Q: One phenylalanine on the target, bacterial L-ectoine synthase, lies against both chains of this antibody Fv.

The target sequence: MSVDRIAWSRVEDVPTIELKPGIEYSHRLITQEGQGSSFSFHITSIAAGFEHEARGDGEHESVLYCLHGGSTQTLPDGTVHEFRPGDAVYLPREHEYHHAVGPAGLVMAVSCTPSR

The starting Fv: VH: EVQLVESGGGLVQPGGSLRLSCAASGFSFVIRSMNWVRQAPGKGLEWVGEIKAQVKSYTTHYAESVKGRFTISRDDSKNSLYLQMNSLKTEDTAVYYCARYLMVVDYFMGTEFGLDPWGQGTTVTVSS VL: DIVMTQTPLSLSVTPGQPASISCKSSQSLVNQFGLTMLNWVLQKPGQSPQRLIYEASKRSSGVPDRFSGSGSGTDFTLKISRVEAEDVGVYYCMQLLGPPTFGQGTKLEIK

Folding the sequences together gives this model.
């Protein structure tokens, strides 16, 4: 159920979600539950030096935007891309890549639809 | 469907050689580290070795029991993993499995890792 | 190498009764990021191994909630709250902190 009103959300006013303490945190600014929006927006922090695979769920498409730090993304064809402050990445519903978080860690905005 | 299929097993005499293959499908092979694990008849699981993904420069590691005799390689263009086994001994008799290493992060649901999936296995018998 | 020790090596359980398997590692399995690098693997009769539990306590997709894992550091436990006939097989703990090593396996049978 959506709410057709302008809504403001500040990162310091939402709780820190510890997806994995010491590794991954989320601040969920705009959500299905909170605003009833068709998309969501959150800030994700990932620990320096952590390496992982990212994988789509078949339901959500996303945009990532680097705010601080950075990472390296290796695509299924083996090509390597840097993710630096000011860069945007579109993730289709089906995707995979290897993600190596740099020495300064990574803070990024994540927007996805449908909302979470 | 994520799938791993081993092949190349058979009967070989001690001192002989054999090459196993593992064909991968349903996932991005290039970004994944791959493993060989074996199981002797009536025994438990024993790790044989690994080969890292391209991002880790295809570095390999081996169990002490096979070091110097076995070589792991991969061909990312064919989505294939290989195990070259030389100087085979009777104690190398086993079912050989390939397995994919995962370290996946879902930005909402958290972290998942381990060896998943495993192939069906291929049998190597080393006897006179 | 990190030694993994399982007890018991064999279990015979009446259907509907609980089962518990212990696994001990020769050193802590917590990595530099705070992840507990322990998995449980099930090999059903005539089948290849399959991942059951990851990070000591998290169930893989499709694993029934009667399976639960617990423990930290060096001591780990897998529990089945009510054993069913389909649970027969060999259960292995496996560490992924260093080069993977397995416990000896615990064979679960129905009596």
């Amino acid at each position: 159920m959506s709410v057709d009103r302008i809504a403001w959300s500040r990162v310091e006013d939402v709780p820190t979600i510890e997806l994995k303490p010491g590794i991954e945190y989320s601040h969920r600014l705009i959500t299905q539950e909170g605003q009833g929006s068709s998309f969501s927006f959150h800030i994700t922090s990932i620990a320096a030096g952590f390496e992982h695979e990212a994988r789509g769920d078949g339901e959500h498409e996303s945009v990532l935007y680097c705010l601080h730090g950075g990472s390296t993304q290796t695509l299924p064809d083996g090509t390597v891309h840097e993710f630096r402050p000011g860069d945007a990445v579109y993730l289709p519903r089906e995707h995979e890549y290897h993600h190596a978080v740099g020495p300064a860690g990574l803070v990024m905005a994540v927007s996805c639809t449908p909302s979470r | 469907e994520v799938q791993l299929v081993e092949s190349g097993g058979g009967l070989v005499q001690p001192g002989g050689s054999l090459r196993l293959s593992c064909a991968a499908s349903g996932f991005s092979f290039v970004i994944r580290s791959m493993n060989w694990v074996r199981q002797a008849p009536g025994k438990g699981l024993e790790w044989v070795g690994e080969i890292k993904a391209q991002v880790k420069s295809y570095t390999t590691h081996y169990a002490e029991s096979v070091k110097g005799r076995f070589t792991i390689s991969r061909d990312d263009s064919k989505n294939s993993l290989y195990l070259q086994m030389n100087s085979l001994k009777t104690e190398d008799t086993a079912v050989y499995y390939c397995a994919r290493y995962l370290m996946v992060v879902d930005y909402f649901m958290g972290t998942e890792f381990g060896l998943d999936p495993w192939g069906q296995g291929t049998t190597v018998t080393v006897s006179s | 190498d990190i030694v993994m020790t399982q007890t018991p090596l064999s279990l015979s359980v009446t259907p509907g009764q609980p089962a518990s398997i212990s696994c001990k590692s020769s050193q802590s399995l917590v990595n530099q990021f705070g992840l507990t690098m322990l998995n449980w693997v099930l090999q059903k009769p005539g089948q290849s191994p399959q991942r059951l539990i990851y990070e000591a306590s998290k169930r893989s997709s499709g694993v029934p909630d009667r399976f639960s894992g617990s423990g930290s550091g060096t001591d780990f436990t897998l529990k089945i709250s009510r054993v069913e006939a389909e649970d027969v097989g060999v259960y292995y703990c496996m560490q992924l902190l260093g080069p993977p090593t397995f416990g000896q396996g615990t064979k679960l049978e129905i009596k």

How should I read the results?

A: All the structures and binding effects here are computed, not measured. Numbering is sequential along each chain, and each variant is compared with the baseline, the best design so far.

Q: Heavy-chain Thr111, in CDR-H3, only grazes target Lys20. Does Thr111 to Leu tend to improve or spoil binding?

A: It improves predicted binding greatly and becomes the baseline. Leu settles against target Lys20 and Ile23, probably because a longer nonpolar side chain can cover their hydrocarbon surfaces.

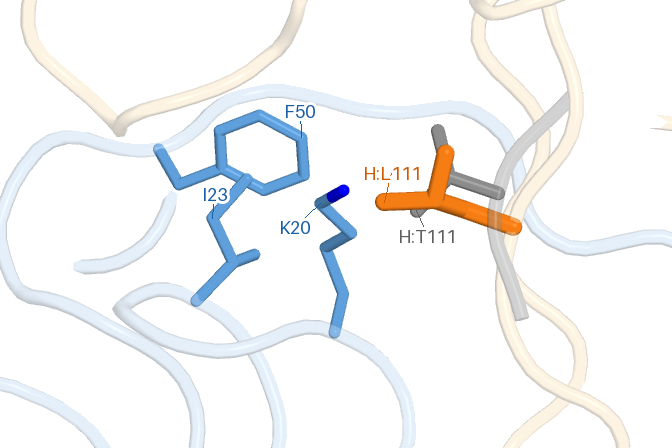
Heavy-chain Thr111 to Leu, with the old side chain gray, the new one orange, and target Lys20, Ile23 and Phe50 blue. Here and below, any dashes link polar atoms that lie close in one sampled model; the text follows the consensus of the predictions, so the two can differ.

Q: Heavy-chain Tyr107, in CDR-H3, sits among target Ile46, His52, Ala54, Leu64 and Met108, hydrogen bonding to target Tyr97 and His99. What does Tyr107 to Leu do to the interaction?

A: Nothing notable; the modelled interaction holds, and the baseline stays. Leu loses the hydrogen bonds and rests against target Met108 and Val110, where nonpolar contact may compensate.

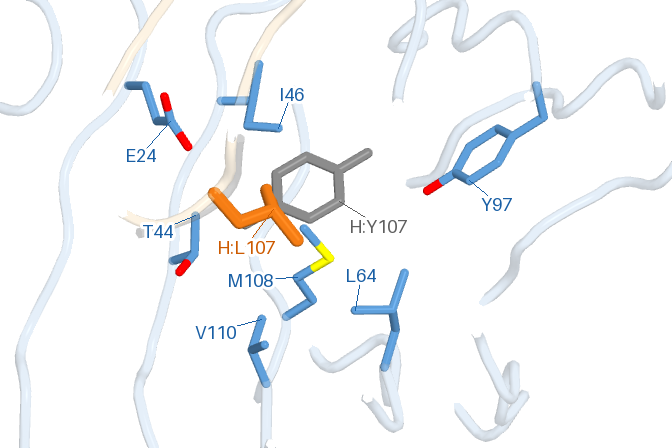
Heavy-chain Tyr107 to Leu, with target Ile46, Leu64, Tyr97, Met108 and Val110.

Q: Rate heavy-chain Tyr107 to Phe, in that same pocket: helps, hurts or neutral?

A: Neutral in the prediction, so Tyr remains. Phe still meets target Ile46, His52, Leu64 and Met108, suggesting that the hydroxyl's hydrogen bonds add little overall.

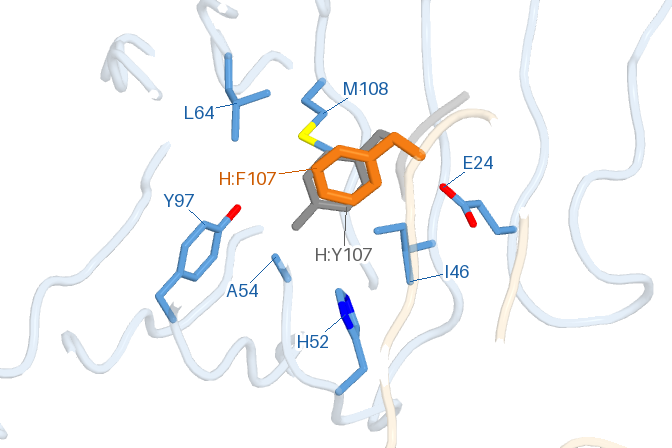
Heavy-chain Tyr107 to Phe, with target Ile46, His52, Leu64 and Met108.

Q: Heavy-chain Val104, in CDR-H3, leans on target Arg55. If I can only afford variants that improve binding, does Val104 to Lys qualify?

A: It doesn't; computed binding is flat, and Val stays. Lys just brushes target Glu53 and Arg55, and heavy-chain Glu112 loses its salt bridge to that arginine. A new backbone hydrogen bond from heavy-chain Gly26 to the same arginine may offset this.

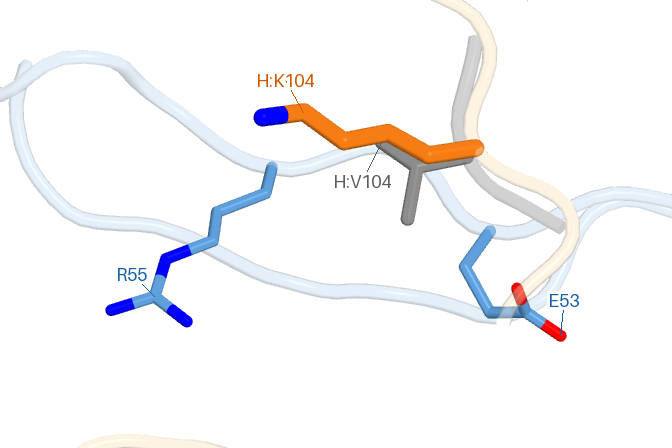
Heavy-chain Val104 to Lys, with target Glu53 and Arg55.

Q: Heavy-chain Met103, in CDR-H3, lies against target Phe50 and His52. Is Met103 to Lys, combined with heavy-chain Tyr107 to Leu in the pocket, a gain in affinity?

A: No, predicted affinity falls sharply, and neither is kept. Lys retains target Phe50 but loses His52, Leu hardly engages the pocket, and heavy-chain Leu111 loses its packing. Since Tyr107 to Leu alone is neutral, suspicion falls on the new charge or on the combination.

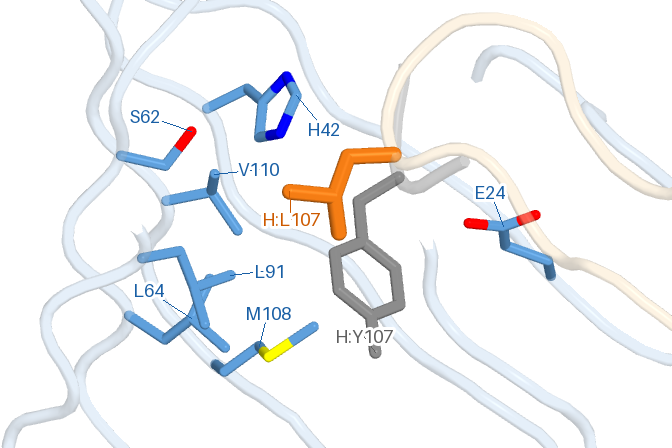
Heavy-chain Tyr107 to Leu within the double variant, with target Leu64, Met108 and Val110.

Q: Heavy-chain Ser28, in CDR-H1, touches target Pro76 and hydrogen bonds to target Glu96. Is Ser28 to Asn likely to harm binding?

A: No, it is predicted to be neutral, and Ser stays. Asn, also small and polar, keeps both partners and a hydrogen bond to the glutamate, which may be enough.

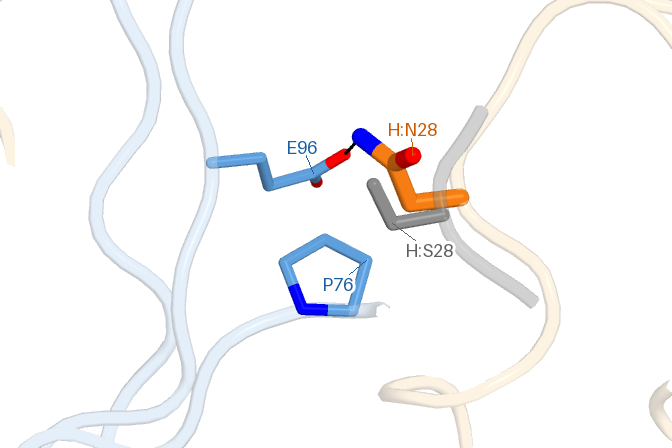
Heavy-chain Ser28 to Asn, with target Pro76 and Glu96.

Q: Heavy-chain Val30, in CDR-H1, rests on target Pro76, while heavy-chain Leu102, in CDR-H3, skims target Glu53 and Arg55. Do Val30 to Ser and Leu102 to Ile together improve or spoil binding?

A: They improve modelled binding, and both join the baseline. Ser hydrogen bonds to the backbone of target Pro76, while Ile only grazes target Glu53. The new bond is a plausible cause, but neither mutation is tested alone.

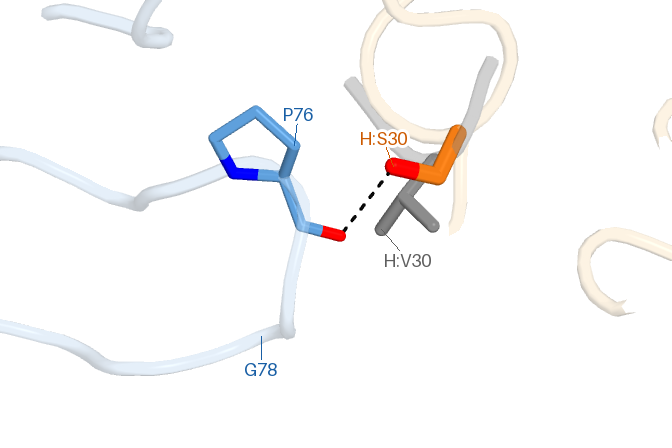
Heavy-chain Val30 to Ser, with target Pro76 and Gly78.

Q: Besides touching target Phe50 and His52, heavy-chain Met103 bonds through its backbone to target Glu53. What does Met103 to Ser do to the interaction?

A: It loosens the predicted interaction severely, so Met stays. The backbone bonds survive, but Ser packs against neither ring. Taken with the Lys variant, this suggests that the position needs a long nonpolar side chain.

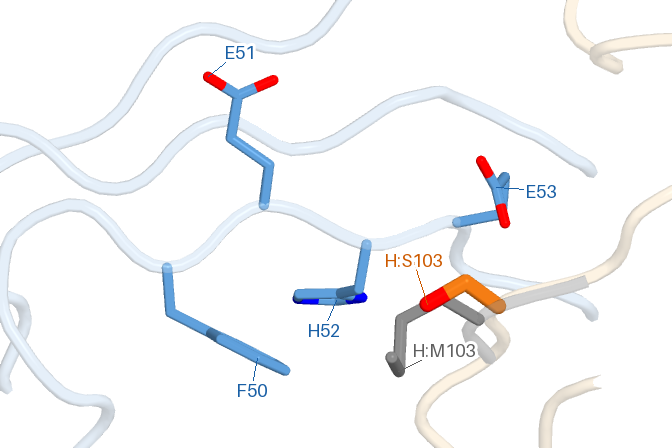
Heavy-chain Met103 to Ser, with target Phe50, His52 and Glu53.

Q: Back to heavy-chain Val104, against target Arg55. Does Val104 to Asp help, hurt or do neither?

A: It helps computed binding and enters the baseline. Asp forms a salt bridge with target Arg55, and heavy-chain Arg100 no longer sits near that like charge. These gains apparently outweigh placing Asp close to the negative target Glu53.

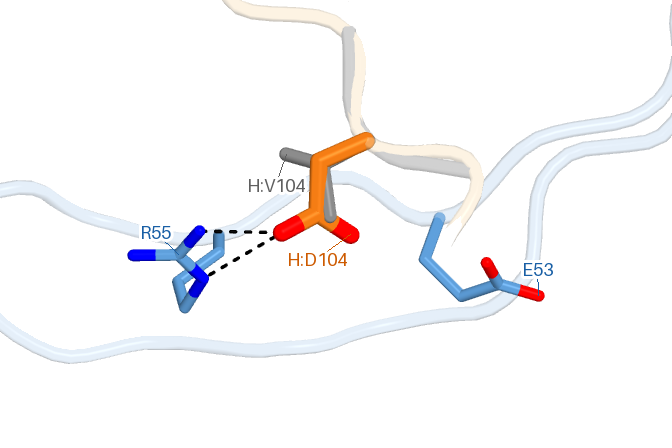
Heavy-chain Val104 to Asp, with target Glu53 and Arg55.

Q: Light-chain Leu35, in CDR-L1, covers target Lys20, Ile23 and Phe50. Does Leu35 to Thr qualify as an improvement worth paying for?

A: It doesn't; predicted binding goes down, and Leu stays. Thr keeps only target Lys20, probably being too short and polar to span this hydrophobic patch.

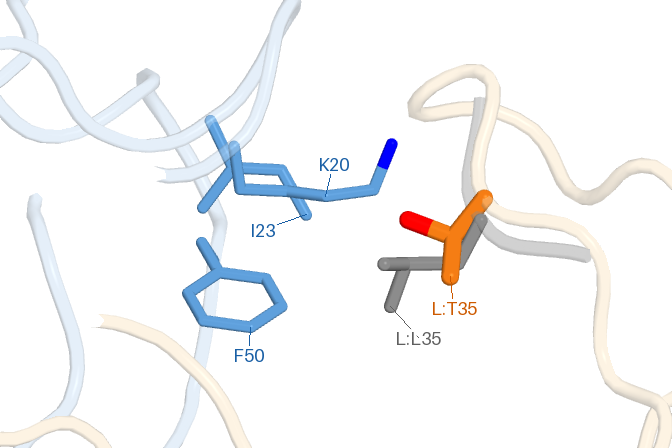
Light-chain Leu35 to Thr, with target Lys20, Ile23 and Phe50.

Q: Heavy-chain Ile31, in CDR-H1, contacts target Pro76, Glu96 and Tyr97, and heavy-chain Asp104 pairs with target Arg55. Do Ile31 to Thr and Asp104 to Thr together raise affinity?

A: No, expected affinity drops steeply, and the baseline stands. Thr31 keeps target Pro76 and hydrogen bonds to target Glu96, but loses its other packing. Thr104 cannot form the salt bridge, and heavy-chain Arg100 again lies near target Arg55. Either mutation, or both, could be responsible.

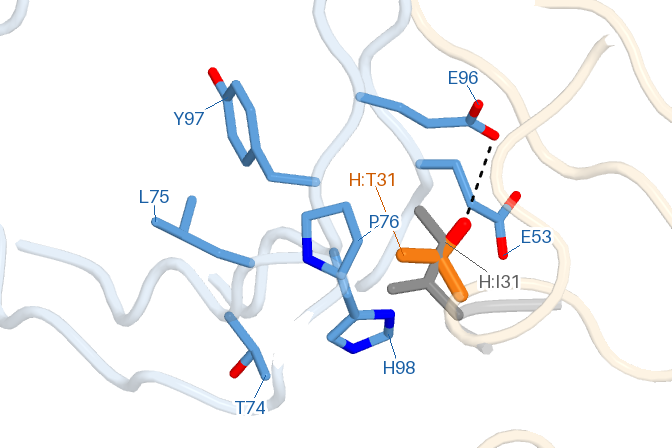
Heavy-chain Ile31 to Thr, with target Pro76, Glu96 and Tyr97.

Q: Heavy-chain Ala53, in CDR-H2, has no consistent contact with the target. Is Ala53 to Pro likely to be harmful?

A: No, the prediction is neutral, and Ala stays. Pro makes no lasting contact either, so the loop presumably accommodates its rigid ring.

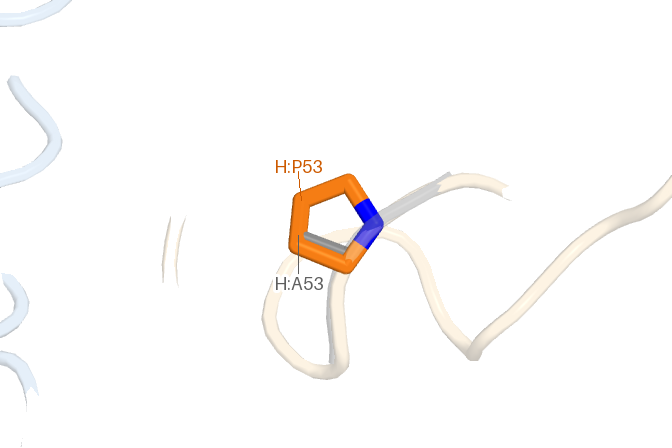
Heavy-chain Ala53 to Pro, with no target residue near enough to draw.

Q: Heavy-chain Phe108, in CDR-H3, nestles against target Arg28, His42 and Arg116. Does Phe108 to Asp improve or spoil binding when paired with light-chain Leu35 to Gln, at the patch of target Lys20, Ile23 and Phe50?

A: The pair spoils predicted binding badly and is dropped. Asp gains a salt bridge to target Arg116 and a hydrogen bond to target His42, while Gln keeps only target Ile23. Heavy-chain Tyr107 also loses its backbone hydrogen bonds. The new polar contacts seem unable to replace lost packing, though the blame cannot be divided.

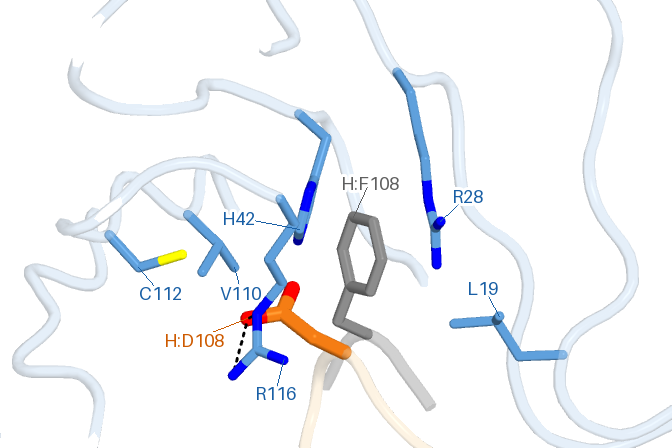
Heavy-chain Phe108 to Asp, with target Arg28, His42 and Arg116.

Q: Heavy-chain Arg32, in CDR-H1, forms salt bridges with target Glu53 and Glu96 but sits near target Arg55. What does Arg32 to His do to the interaction?

A: Little; the computed interaction holds, and Arg stays. His touches target Glu53 without either salt bridge. Relief of the repulsion from target Arg55 may balance the loss.

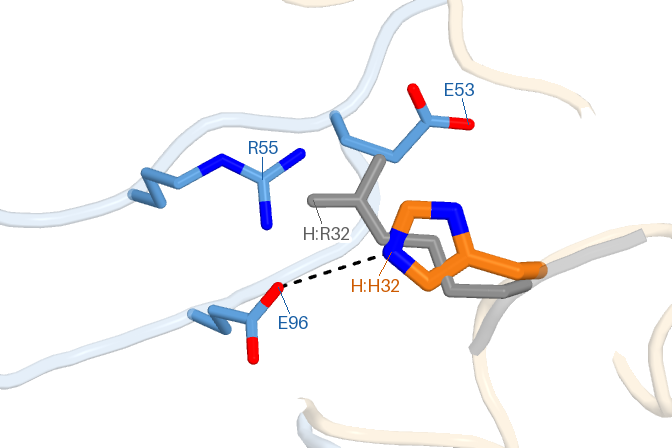
Heavy-chain Arg32 to His, with target Glu53, Arg55 and Glu96.

Q: Heavy-chain Leu111 lies on target Lys20 and Ile23. How does Leu111 to Phe rate?

A: It hurts predicted binding, so Leu stays. Phe keeps only target Lys20, and light-chain Leu35 loses contact with target Phe50. Where Thr seems too small, a rigid ring may be too bulky.

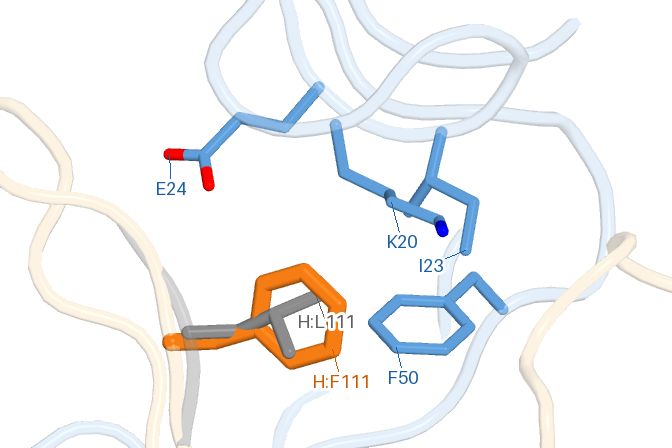
Heavy-chain Leu111 to Phe, with target Lys20, Ile23 and Phe50.

Q: Which design ranks highest overall?

A: The one carrying heavy-chain Val30 to Ser, Leu102 to Ile, Val104 to Asp and Thr111 to Leu. It is predicted to bind far better than the start, with a confidently modelled interface.

Its sequence: VH: EVQLVESGGGLVQPGGSLRLSCAASGFSFSIRSMNWVRQAPGKGLEWVGEIKAQVKSYTTHYAESVKGRFTISRDDSKNSLYLQMNSLKTEDTAVYYCARYIMDVDYFMGLEFGLDPWGQGTTVTVSS VL: DIVMTQTPLSLSVTPGQPASISCKSSQSLVNQFGLTMLNWVLQKPGQSPQRLIYEASKRSSGVPDRFSGSGSGTDFTLKISRVEAEDVGVYYCMQLLGPPTFGQGTKLEIK

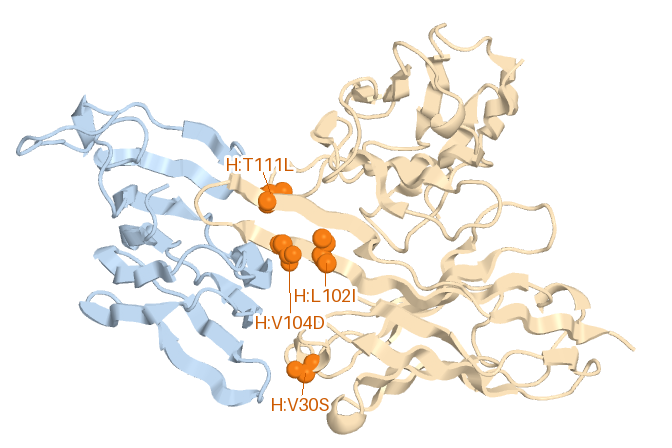
The whole complex, with the target pale blue, the Fv pale orange and the side chains that differ from the start as orange spheres.

Q: What does this target want from a binder?

A: The predictions favor well-fitted nonpolar side chains over target Lys20, Ile23, Phe50 and His52, supplied by heavy-chain Met103 and Leu111 and light-chain Leu35. They also favor an acid at heavy-chain 104, facing target Arg55. Support for heavy-chain Ser30, Ile31, Ile102 and Phe108 comes only from paired mutations.

Heavy-chain Tyr107 fills a pocket, yet Phe or Leu alone does about as well, so extensive contact need not make a residue irreplaceable. The predictions argue against Ser, and probably Lys, at heavy-chain 103, against Thr or Phe at heavy-chain 111, and against polar replacements at light-chain 35.